Q: The target is thymidylate kinase from Crocosphaera watsonii.

Target sequence: MDWYNFGCLVRTNQTILPKLITQYFPTTVYRLDHNLPENAIGLVCQGLSCLEPATTEEQLVRQMVEVDLGI

Starting minibinder: SAARRAFLLRLRSTIEANIDTIAEFFRKNPSPTLKAKFIDSARTNFLRDLGRAGRASKEVRDEVDRRYAALKKEGAPPADFLRANVEVLNMIL

Predicted starting complex, target first:
């Protein structure tokens, strides 16, 4: 079961991306996206299922770490 | 094992998928501090992921470190470090 760390897609904007890649996860695909939900700065998705849209950098980073750790 | 091999194949594909994004990002944002942080995390987290698959032997860790040292010495762009990770995976797979 330690294999849940299978990677995810992070959709974000130009302002936030630099802050995310200082903790680059090779299991994560990073994408710039014009179509984020209103007030969102990022979406963490596993296939077609996405977590709650992140509205703060702290929330987004927490979501990415939780997916990477499989919690 | 088959599960470990599948993880490594997916890891390779995922790293490959980031090459252009990282190259374009650093082309637009030429920050030495950000580059250094990216390279450190790319190395550290790659080795961690290999370790999860039981493939972080001394020989593999040394090969990653050798490739990273050479790239740092030549001032290589951040995307080249991802290409190096892919090449190490090709050796393992």
């Amino acid at each position: 079961m330690d294999w849940y760390n299978f990677g995810c897609l992070v959709r974000t904007n130009q302002t936030i991306l630099p802050k995310l890649i200082t903790q680059y996860f090779p299991t994560t695909v990073y994408r710039l996206d014009h179509n984020l939900p209103e007030n969102a700065i990022g979406l963490v998705c596993q296939g077609l299922s996405c977590l709650e849209p992140a509205t703060t950098e702290e929330q987004l980073v927490r979501q990415m770490v939780e997916v990477d750790l499989g919690i | 094992s088959a599960a470990r091999r599948a993880f490594l194949l997916r890891l390779r594909s995922t790293i490959e998928a980031n090459i252009d994004t990282i190259a374009e990002f650093f082309r637009k944002n030429p920050s030495p501090t950000l580059k250094a942080k990216f390279i450190d995390s790319a190395r550290t987290n790659f080795l961690r992921d290999l370790g999860r698959a039981g493939r972080a032997s001394k020989e593999v860790r040394d090969e990653v470190d050798r490739r990273y040292a050479a790239l740092k010495k030549e001032g290589a762009p951040p995307a080249d470090f991802l290409r190096a990770n892919v090449e190490v995976l090709n050796m393992i797979l």

A: Every structure here is modelled, and every binding outcome is a prediction drawn from it rather than a measurement.

Q: The first round is A17E/N45F. Binder A17 rests on target V29, and its backbone hydrogen-bonds to target R31. Binder N45 hydrogen-bonds to the target's Y24 backbone and lies against its F25 and P26. What's the verdict?

A: Indifferent: no real change is predicted, so the start remains the incumbent. E17 keeps alanine's contacts. F45 loses the hydrogen bond but touches target Q23, F25 and P26, so added packing may offset the loss.

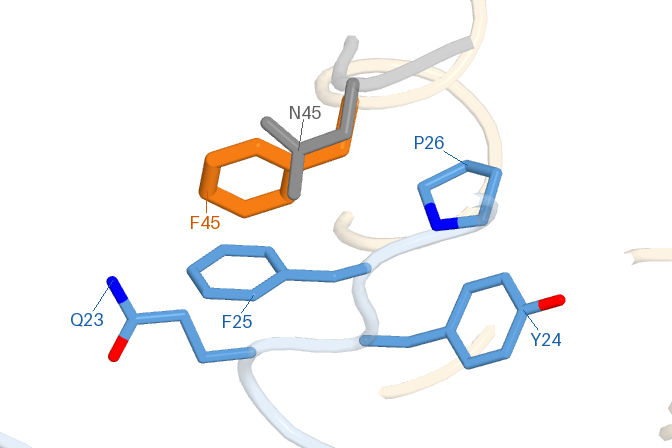
N45F beside target Q23, Y24, F25 and P26, with the old side chain gray, the new one orange and target residues blue. Only one of the repeated predictions is pictured each time, with dashes for its possible hydrogen bonds; only those that persist from model to model count as bonds in the text.

Q: Binder R10 touches target F6 and hydrogen-bonds to its backbone, while binder A42 sits against target Y24. How does binding shift, if at all, with R10I/A42V?

A: The prediction shifts downward. I10 only grazes target F6, and V42 still meets target Y24. Branched valine may crowd that ring or suit helix 2 poorly, but neither mutation is isolated.

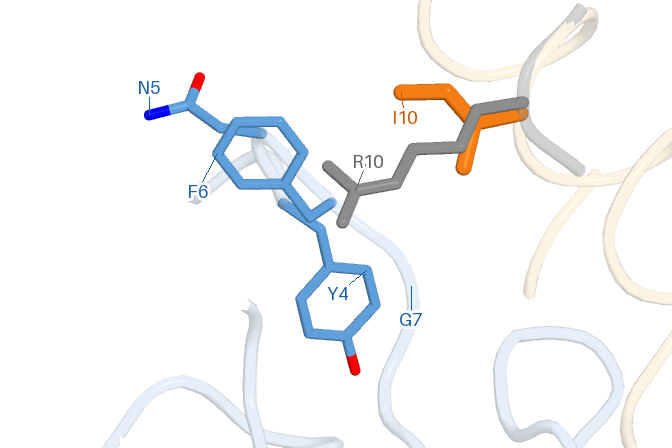
R10I beside target Y4, N5, F6 and G7.

Q: Binder N18 lies against target Y24, hydrogen-bonding to it and to the target backbone at T28 and Y30. Binder N45 contacts target Y24 through P26. Does N18Y/N45F damage the interface?

A: Yes, predicted binding suffers badly, and the binder cannot be placed reliably. N45F is tolerated in round one, so suspicion falls on tyrosine, probably too bulky for asparagine's polar niche.

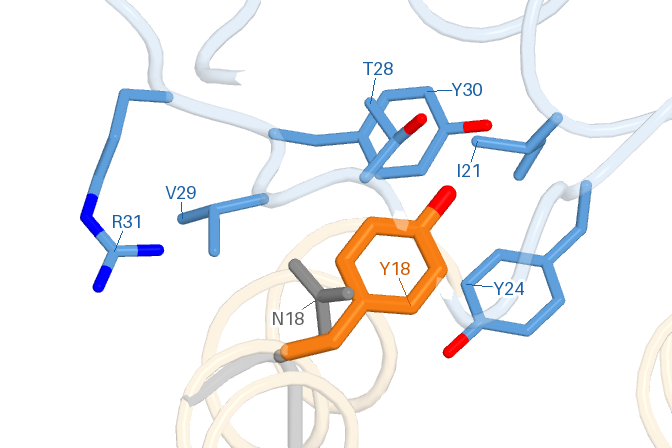
N18Y laid onto the incumbent's pose, near target Y24, T28 and Y30.

Q: Binder E24 has no consistent target partner, and binder L34 touches target P18 and I21. Does E24D/L34I strengthen, weaken or preserve binding?

A: It strengthens it, by this prediction, and both mutations carry forward in a new incumbent. D24 also lacks a steady partner, while I34, on helix 2, meets target T22 instead. Repacking may help, but the contacts don't show which mutation is responsible.

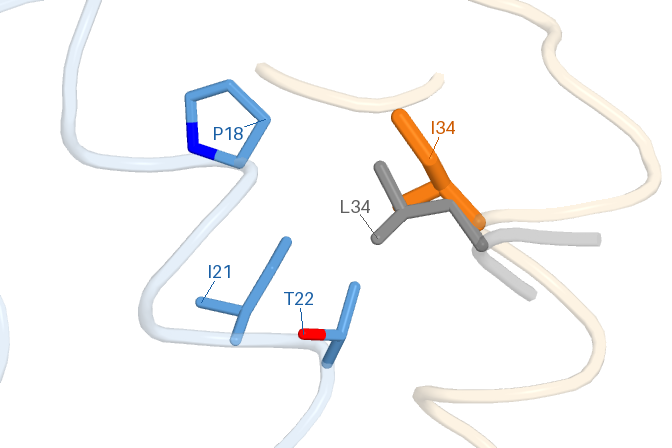
L34I beside target P18, I21 and T22.

Q: Binder A17 still touches target V29 and bonds through its backbone to target R31. Does A17E alone hold the target more tightly?

A: Seemingly not; its modelled grip stays similar, and the mutation is left behind. E17 keeps both contacts and adds a salt bridge to target R31. That pairing may only repay the cost of drawing the charges away from water.

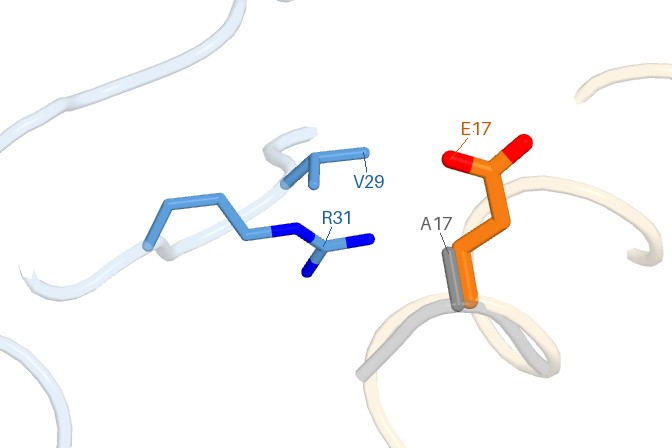
A17E beside target V29 and R31.

Q: Binder N45 bonds to the target's Y24 backbone and leans on its F25 and P26. Say whether N45D raises binding.

A: It doesn't; it lowers predicted binding sharply. D45 merely touches target Y24, and binder L11, I15 and N18 each lose packing. Phenylalanine manages without the hydrogen bond, so the likelier trouble is a charge beside backbone carbonyls and nonpolar rings.

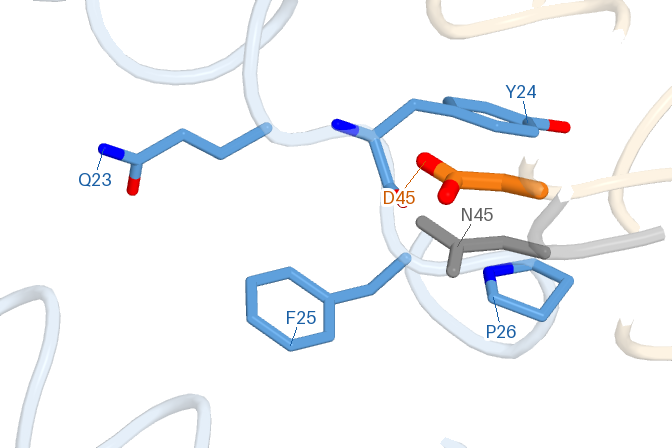
N45D beside target Q23, Y24, F25 and P26.

Q: Binder T14, on helix 1, contacts target F6, T27, T28 and V29. What's the verdict on T14R?

A: Indifferent: computed binding hardly moves, so threonine stays. R14 hydrogen-bonds to the target backbone at F6, C8 and T27, and retains the packing except at T28. Pinning down a flexible arginine may cost what those bonds earn.

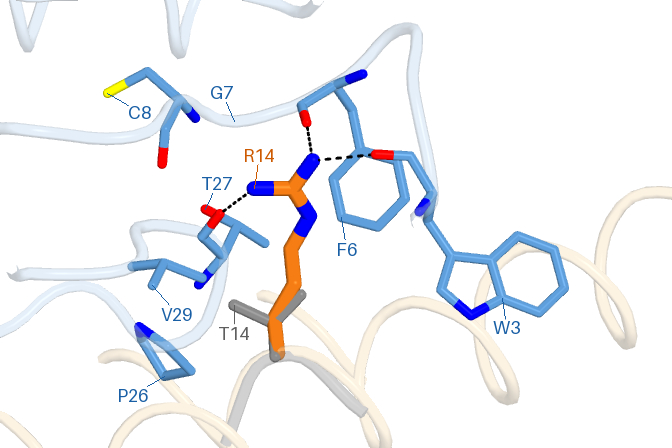
T14R near target F6, C8, T27 and V29.

Q: On helix 2, binder K37 touches target T22, and binder F38 lies against target I21 and Y24. Which way, if any, does K37I/F38L shift binding?

A: Steeply downward, in the prediction. I37 keeps target T22, but L38 reaches only target I21, and binder N18 loses hold of target Y24. The phenylalanine ring may organize the packing around that tyrosine, though K37I could share the blame.

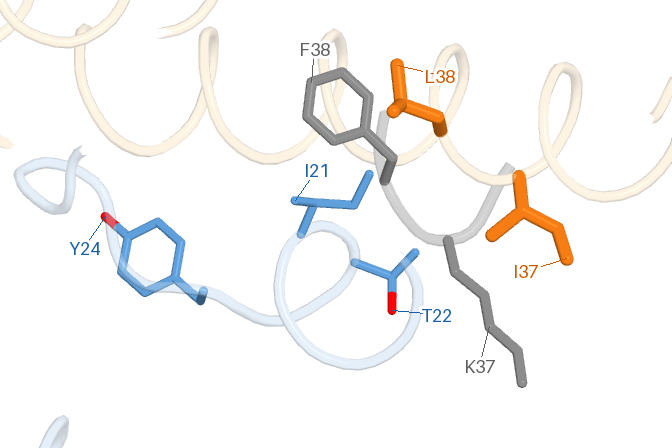
K37I/F38L beside target I21, T22 and Y24.

Q: Binder F25, on helix 1, rests on target P18 and I21. Can you tell me whether F25V damages the interface?

A: No, it is predicted to benefit binding, and it joins E24D/L34I in the incumbent. V25 touches target L17, P18 and I21. Binder N29 now reaches target P18, and binder T21 gains packing with target Y30 and a hydrogen bond to target R31. A smaller nonpolar side chain probably lets the helix settle closer.

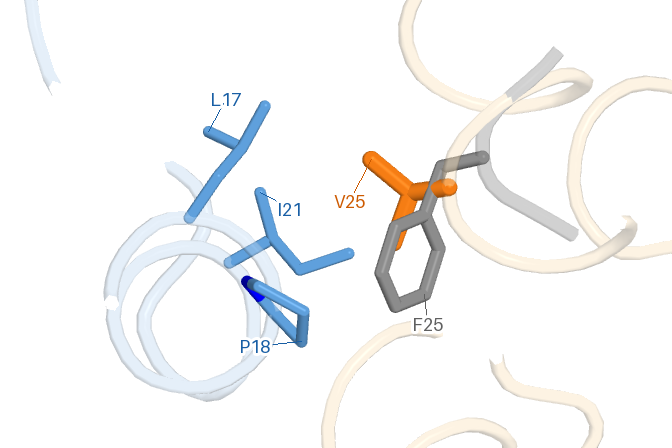
F25V beside target L17, P18 and I21.

Q: Binder N18 retains its hydrogen bonds to target Y24, T28 and Y30. What's your best estimate for N18I: stronger, weaker or preserved binding?

A: Much weaker, by the computed estimate, with no trustworthy bound arrangement. Isoleucine's side chain cannot hydrogen-bond, which likely leaves the target's polar groups covered but unpartnered.

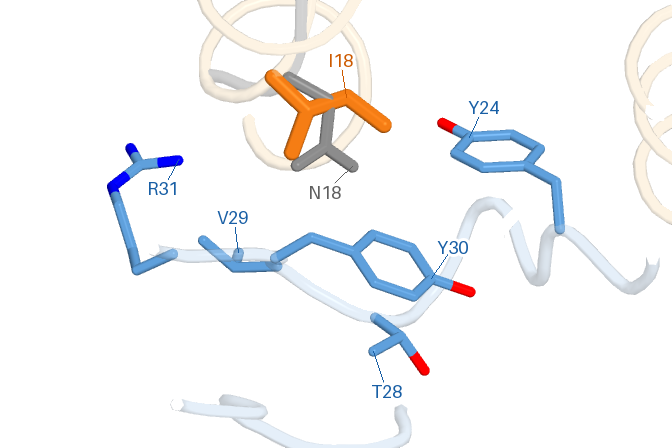
N18I laid onto the incumbent's pose, near target Y24, T28 and Y30.

Q: N18L replaces that same link to target Y24, T28 and Y30. Does this variant hold on more tightly?

A: Seemingly not; its predicted grip loosens greatly, and its placement is again uncertain. Leucine is close to asparagine in shape, which suggests that this site needs polarity as well as fit.

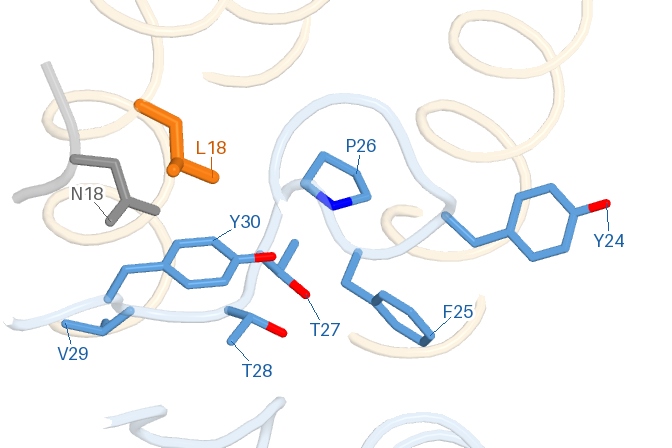
N18L near target Y24, T28, V29 and Y30.

Q: In the incumbent, binder R10 simply leans on target F6. Say whether R10E raises binding.

A: It doesn't; predicted binding is flat. E10 still touches target F6, so charge seems unimportant here. That hints at A42V as the problem in round two, although the background and the substitution differ.

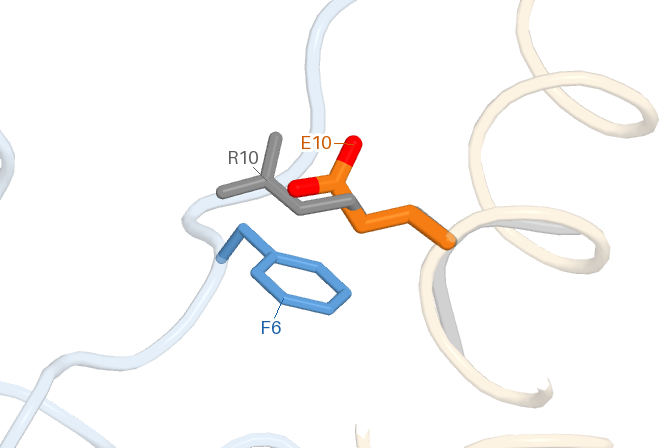
R10E beside target F6.

Q: Binder N18 bonds to target Y24, T28 and Y30. Binder S41 touches target Q23 and Y24, hydrogen-bonding to the latter's backbone. What's the verdict on N18D/S41A?

A: Indifferent: no real change is expected. D18 keeps the packing against target Y24 and the bond to target Y30's backbone, while A41 keeps only serine's packing. Binder T21 gains a bond to that Y30 backbone too. Aspartate, small and polar, apparently preserves enough of asparagine's role.

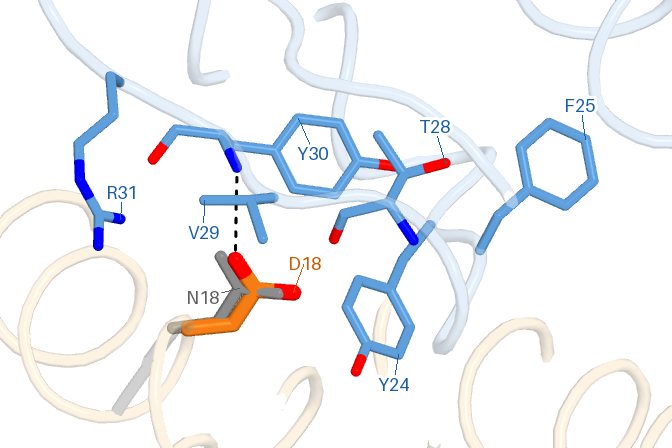
N18D near target Y24, T28 and Y30.

Q: Binder R10 touches target F6, and binder D49 sits near the like charge of target D68. Does binding shift with R10N/D49E?

A: It doesn't shift appreciably in the prediction. N10 still meets target F6. E49 reaches target T27 but stays near target D68, and binder L11, A42 and N45 each lose some packing. Gains and losses may cancel.

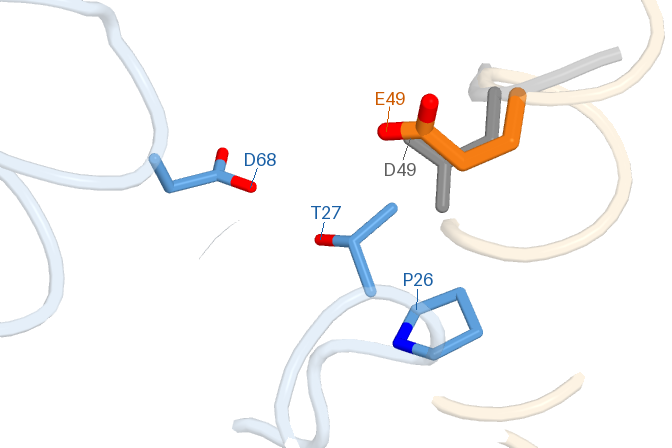
D49E beside target P26, T27 and D68.

Q: Binder F7, early in helix 1, lies against target F6 and T27. Does F7D damage the interface?

A: No, binding is predicted to hold. D7 only brushes target F6, so the lost aromatic contacts probably contribute little.

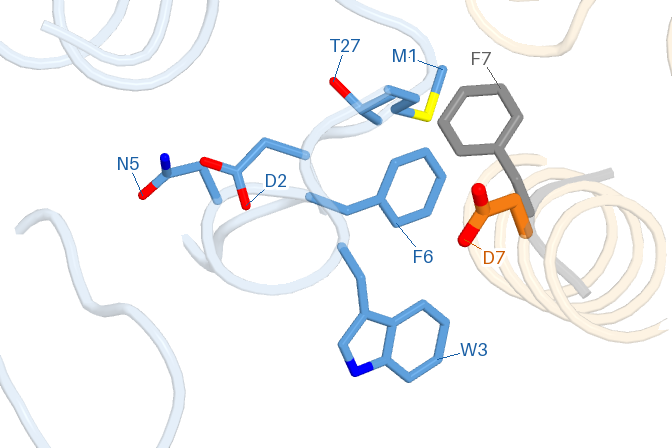
F7D near target W3, N5, F6 and T27.

Q: Binder I15, on helix 1, touches target P26. Would you estimate that I15V strengthens, weakens or preserves binding?

A: Preserves it, as modelled. V15 still reaches target P26, so isoleucine's extra carbon seems dispensable. The incumbent remains E24D/F25V/L34I.

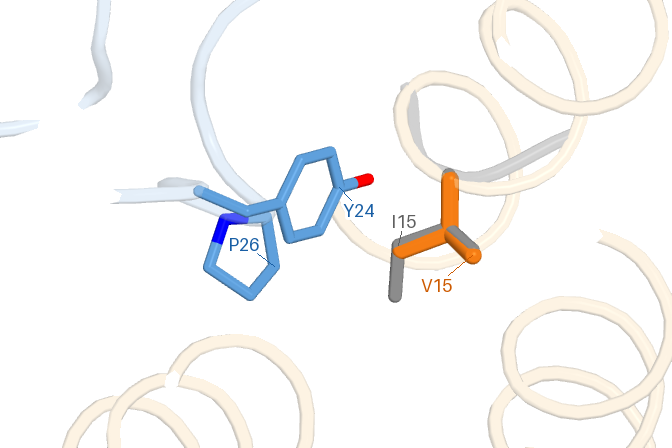
I15V beside target Y24 and P26.

Q: Binder V25 nestles against target L17, P18 and I21. Does V25K grip the target more tightly?

A: Seemingly not; the computed grip is far looser, and no dependable pose emerges. Lysine probably forces a long, charged side chain onto a nonpolar patch.

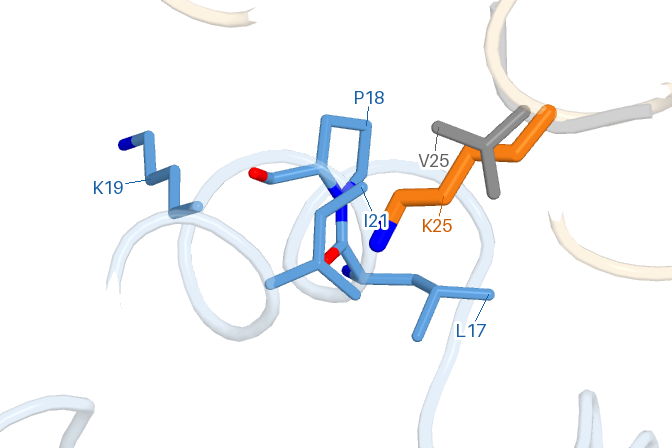
V25K laid onto the incumbent's pose, near target L17, P18, K19 and I21.

Q: Binder F38 contacts target I21 and Y24, while binder N45 bonds to the target's Y24 backbone and touches its F25 and P26. Say whether F38L/N45R raises binding.

A: It doesn't; it lowers it in the prediction. L38 loses target I21, and R45 keeps the packing without the hydrogen bond. Binder N18 again parts from target Y24, as with K37I/F38L. This points to a supporting role for the phenylalanine, though F38L never appears alone.

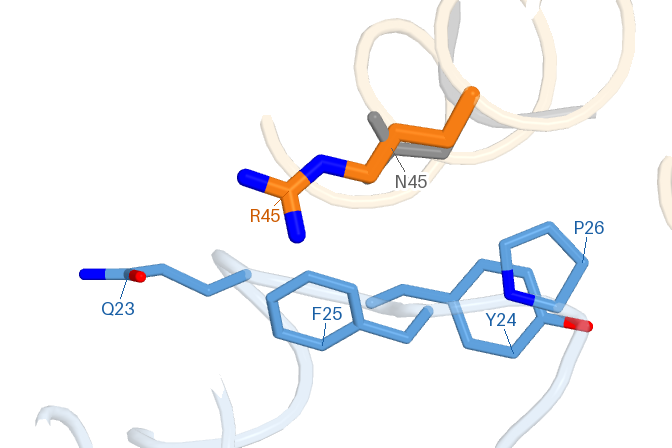
N45R beside target Q23, Y24, F25 and P26.

Q: Binder D49, on helix 2, neighbors the negatively charged target D68. What's the verdict on D49E alone?

A: Indifferent: predicted binding is about the same. E49 adds target T27, and the packing losses at binder L11, A42 and N45 recur. Lengthening the side chain keeps its charge, so any repulsion presumably remains.

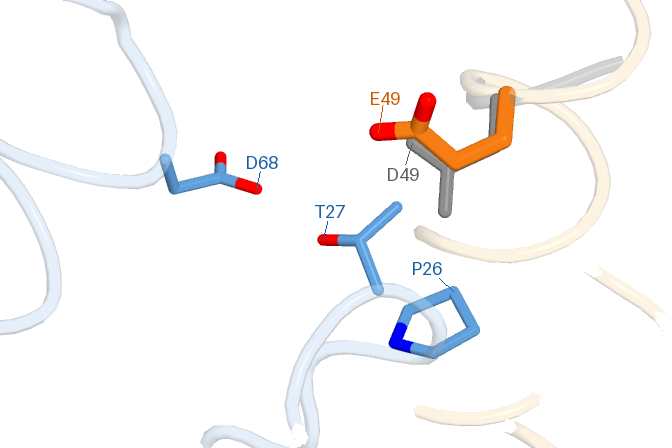
D49E near target P26, T27 and D68.

Q: Which design ranks best overall?

A: The one carrying E24D/F25V/L34I, predicted to bind far better than the start, with a confidently modelled interface.

Its sequence: SAARRAFLLRLRSTIEANIDTIADVFRKNPSPTIKAKFIDSARTNFLRDLGRAGRASKEVRDEVDRRYAALKKEGAPPADFLRANVEVLNMIL

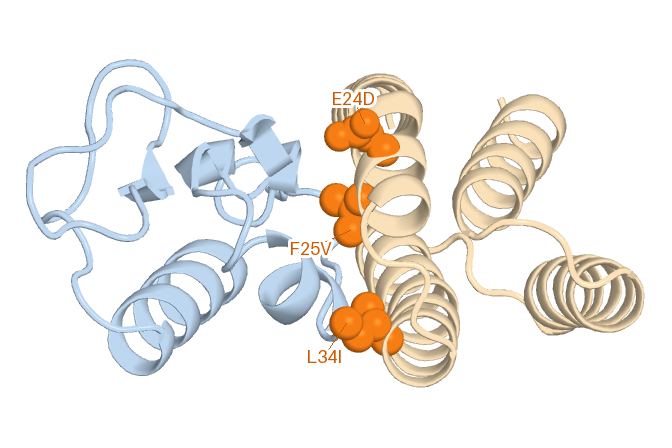
The whole final complex, with the target pale blue, the binder pale orange and the E24D/F25V/L34I side chains as orange spheres.

Q: What does this target want from a binder?

A: The predictions favor two helices gathered around target Y24. Binder position 18 needs a small polar side chain that can hydrogen-bond to the target strand at Y30: asparagine serves, and aspartate is tolerated alongside S41A. Phenylalanine at binder 38 and alanine at 42 look worth keeping, though that evidence comes from paired mutations. Binder 45 appears to prefer an uncharged residue against target F25 and P26.

At the target's L17, P18 and I21 patch, the predictions favor compact, nonpolar valine at binder 25. They also favor binder D24 and I34, taken as a pair. Binder positions 7, 10, 14, 15, 17 and 49 each accept a change without predicted gain, even where it adds hydrogen bonds or a salt bridge.

They argue most strongly against bulky or nonpolar residues at binder 18, lysine at 25, aspartate at 45 and the K37I/F38L pair.